The surface this minibinder covers is mostly helical and rich in acidic side chains, with hydrophobic residues among them and a few loop residues alongside. It belongs to a bacterial PIN domain-containing protein.

Target sequence: MRQPQSSARSHAAIVVDTSVIINLNATAHATEIIRAYGVTLCASDVVRDELILDRINGRNDGELAQRLVQEGLLEFLAFDEEAEQLFESLVGGPAEMTLDDGEAATLAVAVSLNRTAVIDERKAIKISSERFPGLELMATADILRSDEVFAALGSEGIADALFRGLKGARMAVPERLHDWVVELLGERIVECRSLPAALRQVRK

Starting binder, 69 residues: MTDQERRRAALKEALAEMRAEGVPEEYWLTQLAARYIASDNITDLQVRVVRTILARYQEKMRERGGGAR

The two are predicted to dock like this:
Amino acid sequence: MRQPQSSARSHAAIVVDTSVIINLNATAHATEIIRAYGVTLCASDVVRDELILDRINGRNDGELAQRLVQEGLLEFLAFDEEAEQLFESLVGGPAEMTLDDGEAATLAVAVSLNRTAVIDERKAIKISSERFPGLELMATADILRSDEVFAALGSEGIADALFRGLKGARMAVPERLHDWVVELLGERIVECRSLPAALRQVRK
Amino acid sequence: MTDQERRRAALKEALAEMRAEGVPEEYWLTQLAARYIASDNITDLQVRVVRTILARYQEKMRERGGGAR
């Protein structure tokens, strides 16, 4: 079940959370992938500050984000009134129905702008589907699988990018893309500990 | 004292706490709190949102810094 074709939306913005930037950075091909994909990235100022103030050891994710902004590939957004109200509801409710700040901000901005949200975390996807069933969702892996990224990197380049993201950032991959990952990585899949154990073994 | 005055005071207290801990003025929560303080219609939810997020931030900083204040 794939989102609308990316080539038909080459100028439409998508709204990304913190993990998407981290996952793309871990591929070692982030700028090339984002340029090839051809869609402007947007993110909340919440995500900006998570990348800058909440650095993970050994990573330069905030530096990638700054470079993407300088190159016109990423824009950080303040909340408009609707996004702010949505954000309040997503962080202010009962714990089982609330999201981490970055995920809440990403959904709030995406809903307010009526743009696709790119989110890799299961709880956020579940809550989004329940509360905003009309909102289009993507995973980072959908960007890697796109026709535009394939044209730029080829199957070997995508395999390298995917392997690095899985191993380096423990990138999550939705179940609907598991067969694609197995086909692309072959025997290297055994090294990708973020994937389910059954997937990393010989399938019957 | 009105509900608005109490809510604004609570937000100013949170903002002062952020400043005392060295949170940058351009940090998104600092900016959000400042916007709420300037509003004519501060809600109890907004106060709770700011306090909840600040508490999470403070816990995260203690884990990373390892220092007591």
């Amino acid at each position: 079940m794939r989102q609308p074709q990316s080539s038909a939306r080459s100028h439409a913005a998508i709204v990304v959370d913190t993990s998407v930037i981290i996952n793309l950075n871990a591929t070692a091909h982030a700028t090339e992938i984002i340029r090839a994909y051809g869609v402007t990235l947007c993110a909340s100022d919440v995500v900006r500050d998570e990348l800058i103030l909440d650095r993970i050891n050994g990573r330069n994710d905030g530096e990638l984000a700054q470079r993407l902004v300088q190159e016109g590939l990423l824009e950080f957004l303040a909340f408009d009134e609707e996004a702010e109200q949505l954000f309040e509801s997503l962080v202010g409710g009962p714990a089982e129905m609330t999201l981490d700040d970055g995920e809440a901000a990403t959904l709030a901005v995406a809903v307010s702008l009526n743009r696709t949200a790119v989110i890799d975390e299961r709880k956020a996807i579940k809550i989004s589907s329940e509360r905003f069933p009309g909102l289009e969702l993507m995973a980072t892996a959908d960007i890697l699988r796109s026709d535009e990224v394939f044209a730029a990197l080829g199957s070997e380049g995508i395999a390298d990018a995917l392997f690095r993201g899985l191993k380096g950032a423990r990138m999550a991959v939705p179940e609907r893309l598991h067969d694609w990952v197995v086909e692309l990585l072959g025997e290297r899949i055994v090294e990708c500990r973020s994937l389910p154990a059954a997937l990393r073994q010989v399938r019957k | 004292m009105t509900d608005q005055e109490r809510r604004r005071a609570a937000l100013k207290e949170a903002l002062a706490e952020m400043r005392a801990e060295g949170v940058p003025e351009e940090y998104w929560l600092t900016q959000l709190a400042a916007r709420y303080i300037a509003s004519d219609n501060i809600t109890d939810l907004q106060v709770r949102v700011v306090r909840t997020i600040l508490a999470r931030y403070q816990e995260k900083m203690r884990e990373r810094g390892g220092g007591a204040r």

All structures and binding effects here, however plausible, are predictions and have not been measured. Each design is made from the best one so far, which I call the template, and is compared with it.

The first design is R64F, in the binder's third helix, where the arginine forms a salt bridge with target D54. This variant is predicted to lose a lot of affinity. F64 finds no lasting contact, and the binder sits differently. Phenylalanine cannot pair with a carboxylate, so the missing bridge may be responsible.

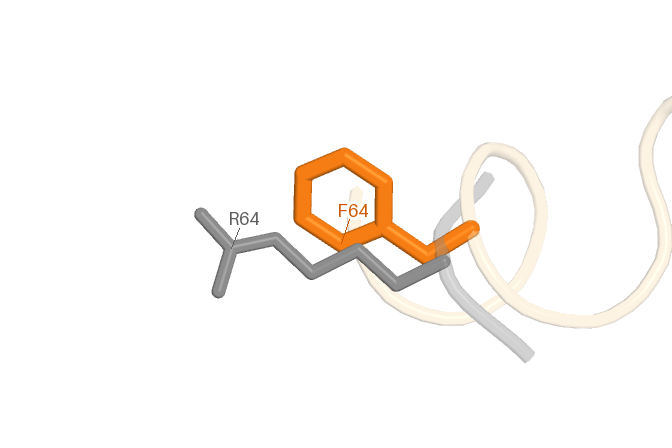
R64F with the old binder laid onto the new pose, old side chain gray and new one orange; target residues, blue in these close-ups, are too distant to appear. In every panel, a dashed line is a polar contact in that particular model; some don't hold up in repeat predictions, and the text doesn't count them.

V49L, in the same helix, replaces a valine that rests against target E88 and V91. The computed verdict is strongly detrimental, and the binder has no reliable placement. Leucine is just as hydrophobic but reaches farther, so I suspect this spot has little room to spare.

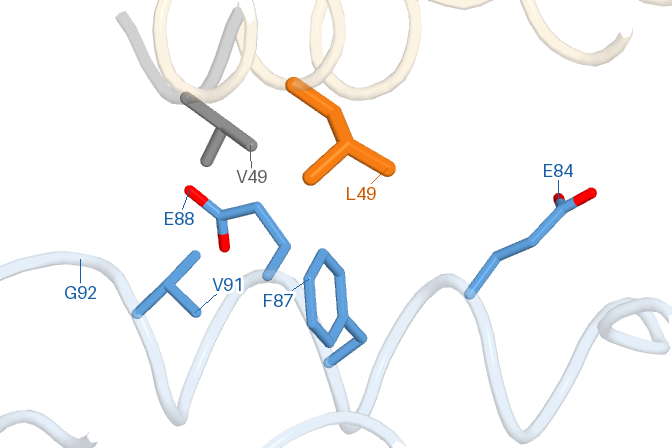
V49L with target E84, F87, E88, V91 and G92.

Y27F removes the hydroxyl from a binder loop tyrosine lying against target D49 and L53. In the prediction, this leaves binding about as it is. F27 keeps both contacts and adds target I52, while binder Y57 meets target L53. The hydroxyl seems dispensable, and the template stays.

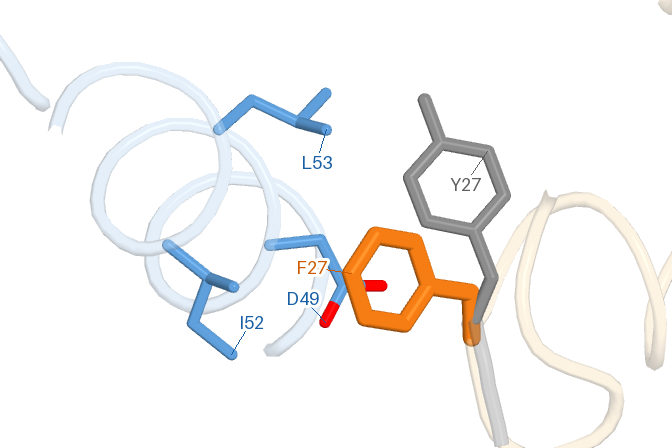
Y27F with target D49, I52 and L53.

R64H again replaces the arginine paired with target D54. As a result, predicted affinity decreases sharply, and no dependable binding mode emerges. Histidine is shorter and mostly uncharged, probably a poor substitute in that salt bridge.

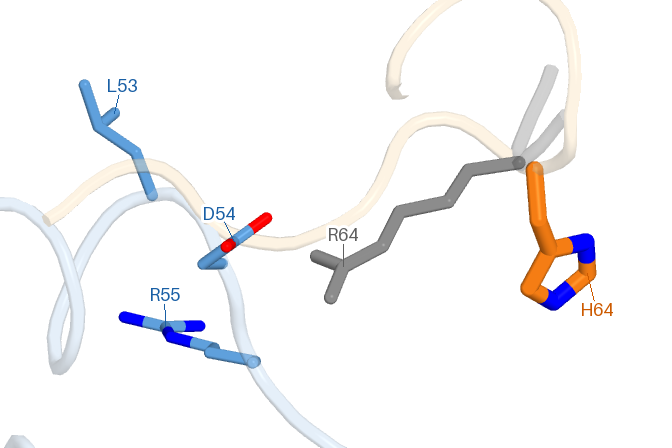
R64H laid onto the earlier pose, with target L53, D54 and R55.

Next come Y36F, Q46F, R48K and I53L together. Binder Y36 and Q46 both hydrogen-bond to target E88, with Y36 also touching E84. Binder R48 hydrogen-bonds to the backbone of target G92, and binder I53 contacts target F87 and D101. With the template as baseline, the set greatly lowers predicted affinity, leaving the pose uncertain. Removing two donors to E88 is a plausible cause, but no mutation is isolated.

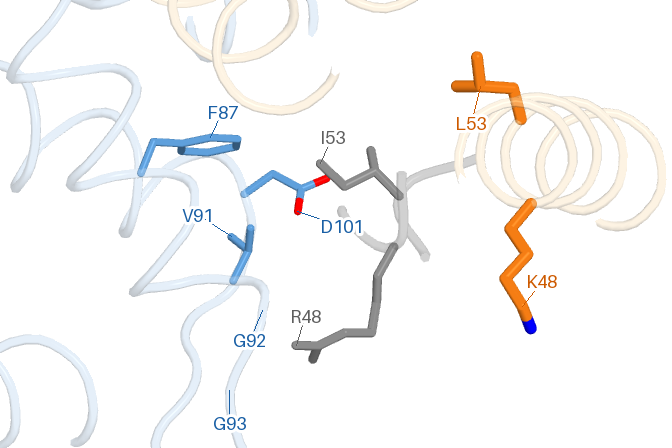
R48K and I53L laid onto the earlier pose, with target F87, V91, G92, G93 and D101.

Another design combines R35H, L45M, R48L and R56T. The three binder arginines engage target E84, the G92 backbone and D101, respectively, and binder L45 lies against target E88 and G92. The modelled effect on binding is strongly negative, with no trustworthy complex. Giving up three positive charges against an acidic surface could explain this, though the blame cannot be divided.

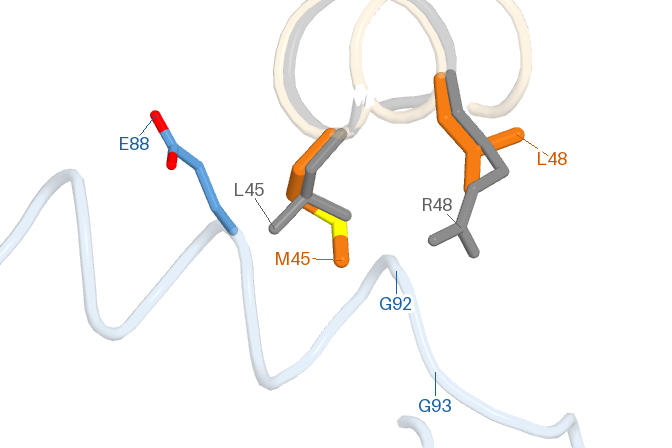
L45M and R48L laid onto the earlier pose, with target E88, G92 and G93.

Y27N, W28Y, L45K and R56I also arrive as a group. Binder Y27 touches target D49 and L53, while binder W28 spans target V46, D49, F87 and D101. Binder L45 meets target E88 and G92, and binder R56 pairs with target D101. The variant is expected to lose much of its affinity, and its placement is unresolved. The smaller ring at 28 and the lost salt bridge are both suspects.

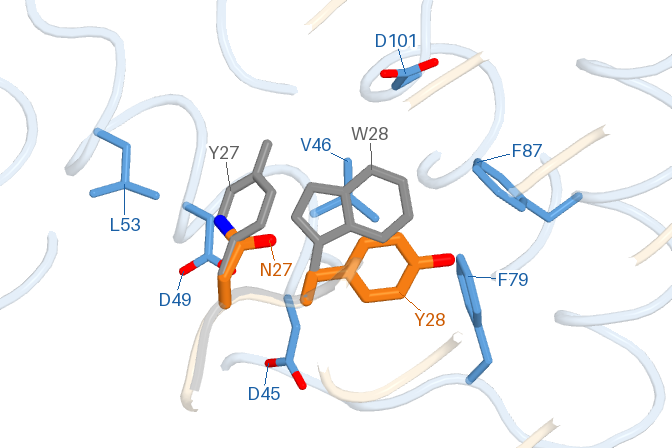
W28Y and Y27N laid onto the earlier pose, with target D45, V46, D49, L53, F79, F87 and D101.

Y27H changes only the loop tyrosine beside target D49 and L53. The computed verdict is strongly beneficial, and this becomes the template. H27 keeps just the D49 contact. A smaller, polar ring may suit that acidic neighbor, but the contacts do not explain a gain this large.

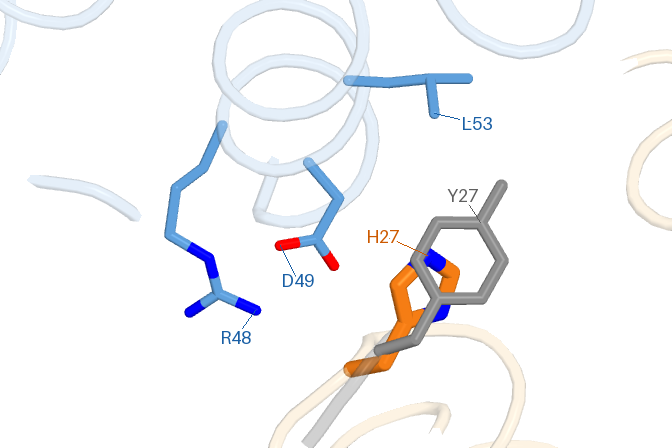
Y27H with target R48, D49 and L53.

R64Y replaces an arginine that, in this template, only grazes target L53 and I56. What it does to predicted binding is weaken it considerably. Y64 leans on target I56, but binder E26 and W28 lose their backbone hydrogen bonds to target R48 and D49, respectively, and W28 leaves target D101. Accommodating the ring here may cost better contacts elsewhere.

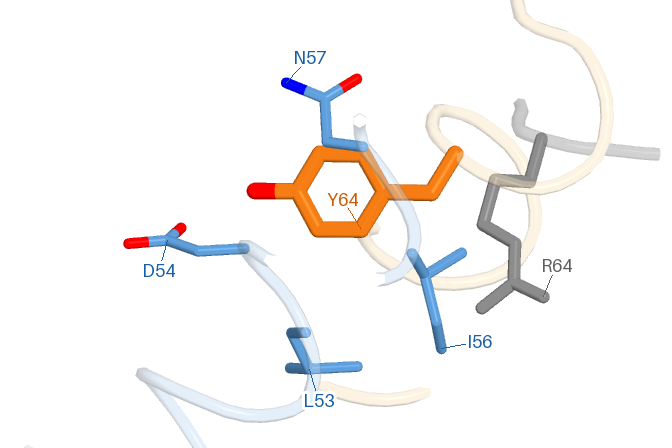
R64Y with target L53, D54, I56 and N57.

Now take E26G, L32T, R35H and R64N. Binder E26 has a backbone hydrogen bond with target R48, binder L32 and R35 both engage target E84, and binder R64 skims target L53 and I56. With these mutations, computed affinity falls steeply and no convincing pose appears. A floppier loop or a weaker hold on E84 could each contribute.

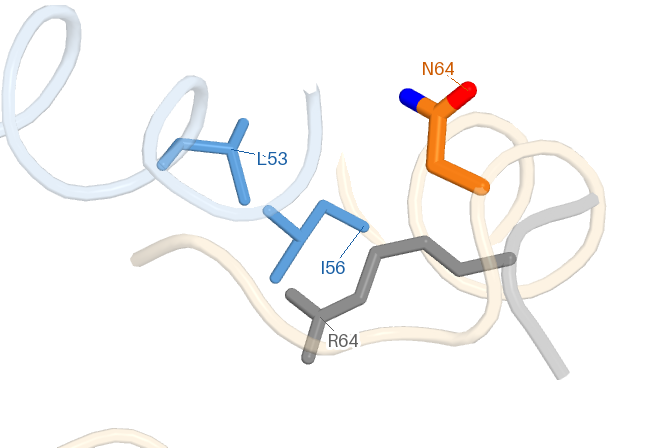
R64N laid onto the earlier pose, with target L53 and I56.

H27Y, I53Y, R56N and R64D follow. Binder H27 touches target D49, binder I53 contacts target F87 and D101, binder R56 pairs with that same aspartate, and binder R64 brushes target L53 and I56. Relative to the template, the combination lowers predicted affinity greatly, without a settled pose. Added bulk at 53 and a more negative binder are possible reasons, neither tested alone.

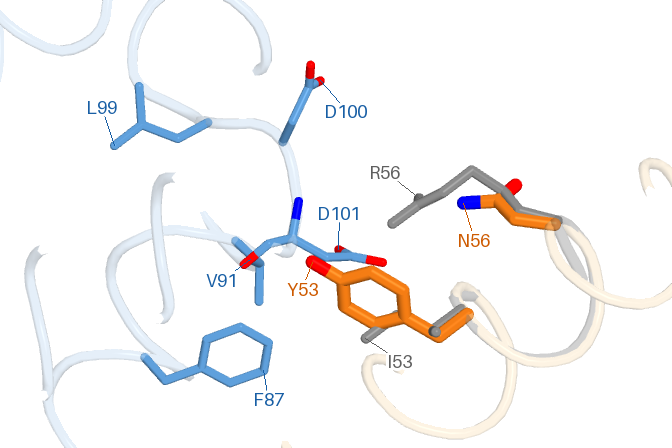
I53Y and R56N laid onto the earlier pose, with target F87, V91, L99, D100 and D101.

E63R reverses the charge of a third-helix residue with no persistent target contact. Its predicted effect on binding is positive, and it joins Y27H in the template. R63 makes no steady contact either. However, binder K60 gains a salt bridge with target D100 and binder M61 reaches target D54, while binder E26 loses its bond to target R48. The benefit is probably indirect, perhaps through a better overall charge match.

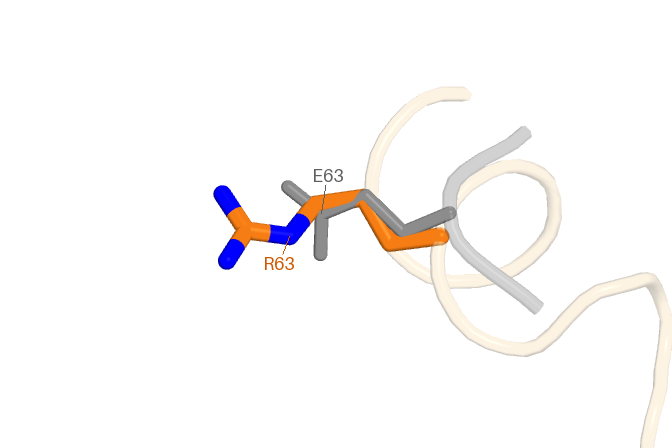
E63R with the old binder laid onto the new pose and no target residue near enough to draw.

The next design carries T30V, T52I, I53S and R64Y. Binder T30 has no stable target contact, binder T52 just reaches target V91, binder I53 lies against target F87, V91 and D101, and binder R64 grazes target R55. This variant is predicted to gain affinity, so all four mutations enter the template.

V30 still makes no lasting contact, but I52 settles against target V91 and S53 hydrogen-bonds to target D101. Y64 lies along target L53 and N57 and hydrogen-bonds to D54. Binder V49 gains target F87, binder K60 trades target D100 for L53, and binder E26 recovers its bond to target R48. Binder H27 loses contacts it had picked up with target L53 and D54.

The new side chains look well matched, with a hydrocarbon against valine and hydroxyls against aspartates, but none can take the credit alone. Since R64Y fared badly by itself on an earlier template, its value seems to depend on its surroundings.

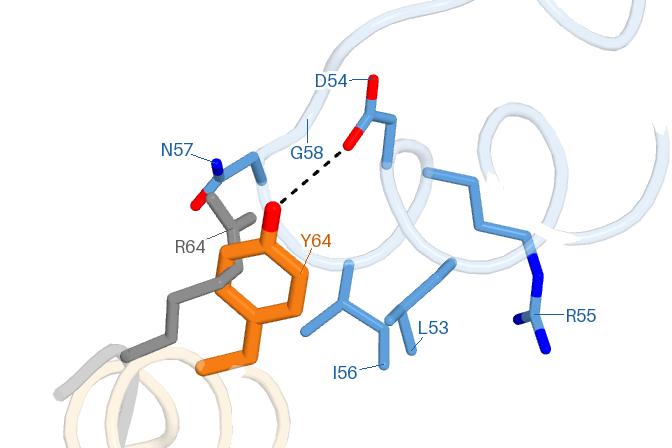
R64Y with target L53, D54, R55, I56, N57 and G58.

L32N puts an amide in the binder's second helix, where leucine sits against target E84. The computed verdict is detrimental. N32 only brushes target F79, and the pose shifts. Binder R35 loses its salt bridge to target E84, binder Y36 moves its hydrogen bond from target E88 to E84, and binder W28 leaves target D101. New contacts from binder H27 and L45 do not compensate. Leucine's nonpolar bulk probably keeps this helix in register.

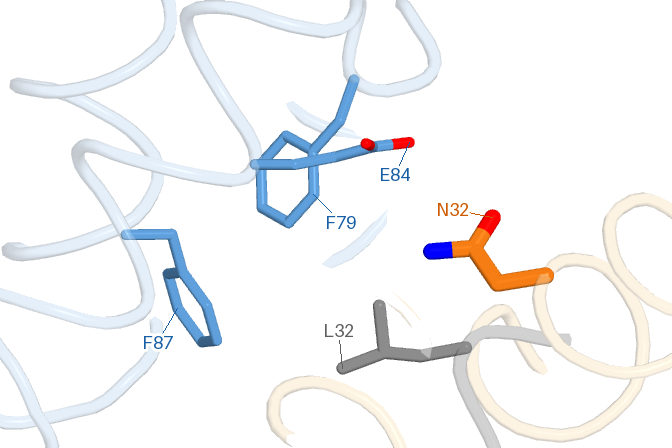
L32N with target F79, E84 and F87.

H27Y restores the original tyrosine where histidine touches target D49. In the model, this leaves binding roughly unchanged, so the template keeps H27. Binder Y27 contacts target D49 and L53, and binder Y57 also gains that leucine while binder M61 loses it. Binder W28 loses target D45, and binder K60 loses a salt bridge with target E50. These changes may cancel, and histidine's earlier advantage evidently depends on the background.

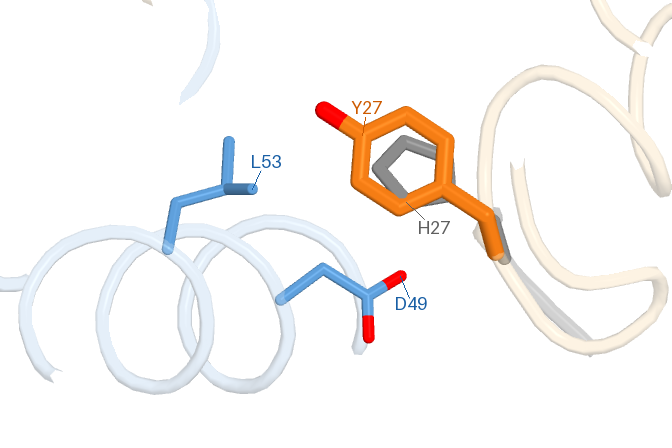
H27Y with target D49 and L53.

M61I swaps a third-helix methionine that rests on target L53. As a result, predicted affinity more or less holds, and the template is unchanged. I61 keeps the contact, and binder Y57 joins it. Either hydrophobic side chain seems adequate for covering this leucine.

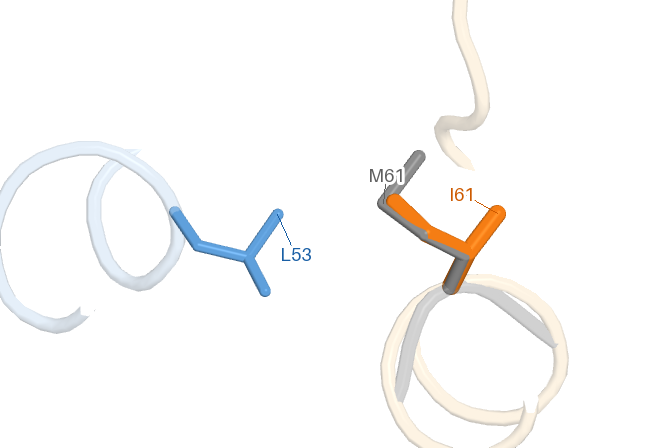
M61I with target L53.

The best design overall therefore carries Y27H, T30V, T52I, I53S, E63R and R64Y. It is predicted to bind far better than the starting binder, with a confidently modelled interface.

Final sequence: MTDQERRRAALKEALAEMRAEGVPEEHWLVQLAARYIASDNITDLQVRVVRISLARYQEKMRRYGGGAR

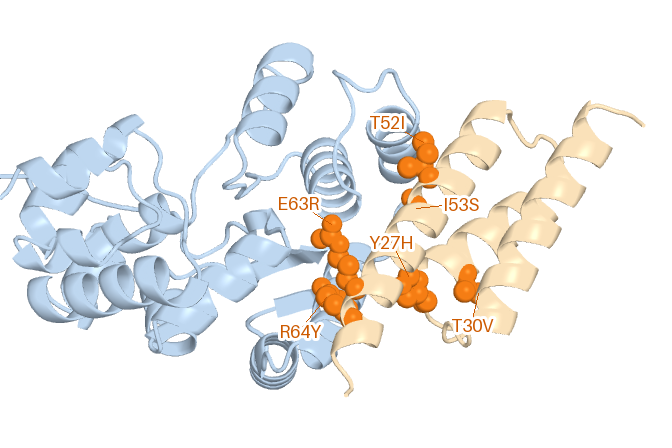
The final complex, with the target pale blue, the binder pale orange and side chains that differ from the start as orange spheres.

For this target, the predictions favor a hydrophobic center supported by partners for the surrounding carboxylates. Binder W28 spreads its large ring across target D45, V46, D49, F87 and D101. Binder V49 supplies a compact side chain against target F87, E88 and V91, flanked by nonpolar binder L45 and I52, while binder L32 provides bulk beside target E84.

Around that center, the favored designs keep binder R35 for target E84, binder Y36 and Q46 as donors to target E88, and binder R48 for the target G92 backbone. The best one also pairs binder S53 and R56 with target D101, and binder K60 with target E50. Support for these polar positions comes from contacts and grouped mutations, so their individual worth is uncertain.

The edges allow more choice. Binder position 27 accepts several rings, with histidine ahead in one background, 61 takes methionine or isoleucine, and 63 prefers arginine to glutamate. At 64, tyrosine is favored only in company with the other changes. The predictions argue against replacing R64 on its own, lengthening V49, making L32 small and polar, or stripping several donors and positive charges from the face that meets this acidic surface.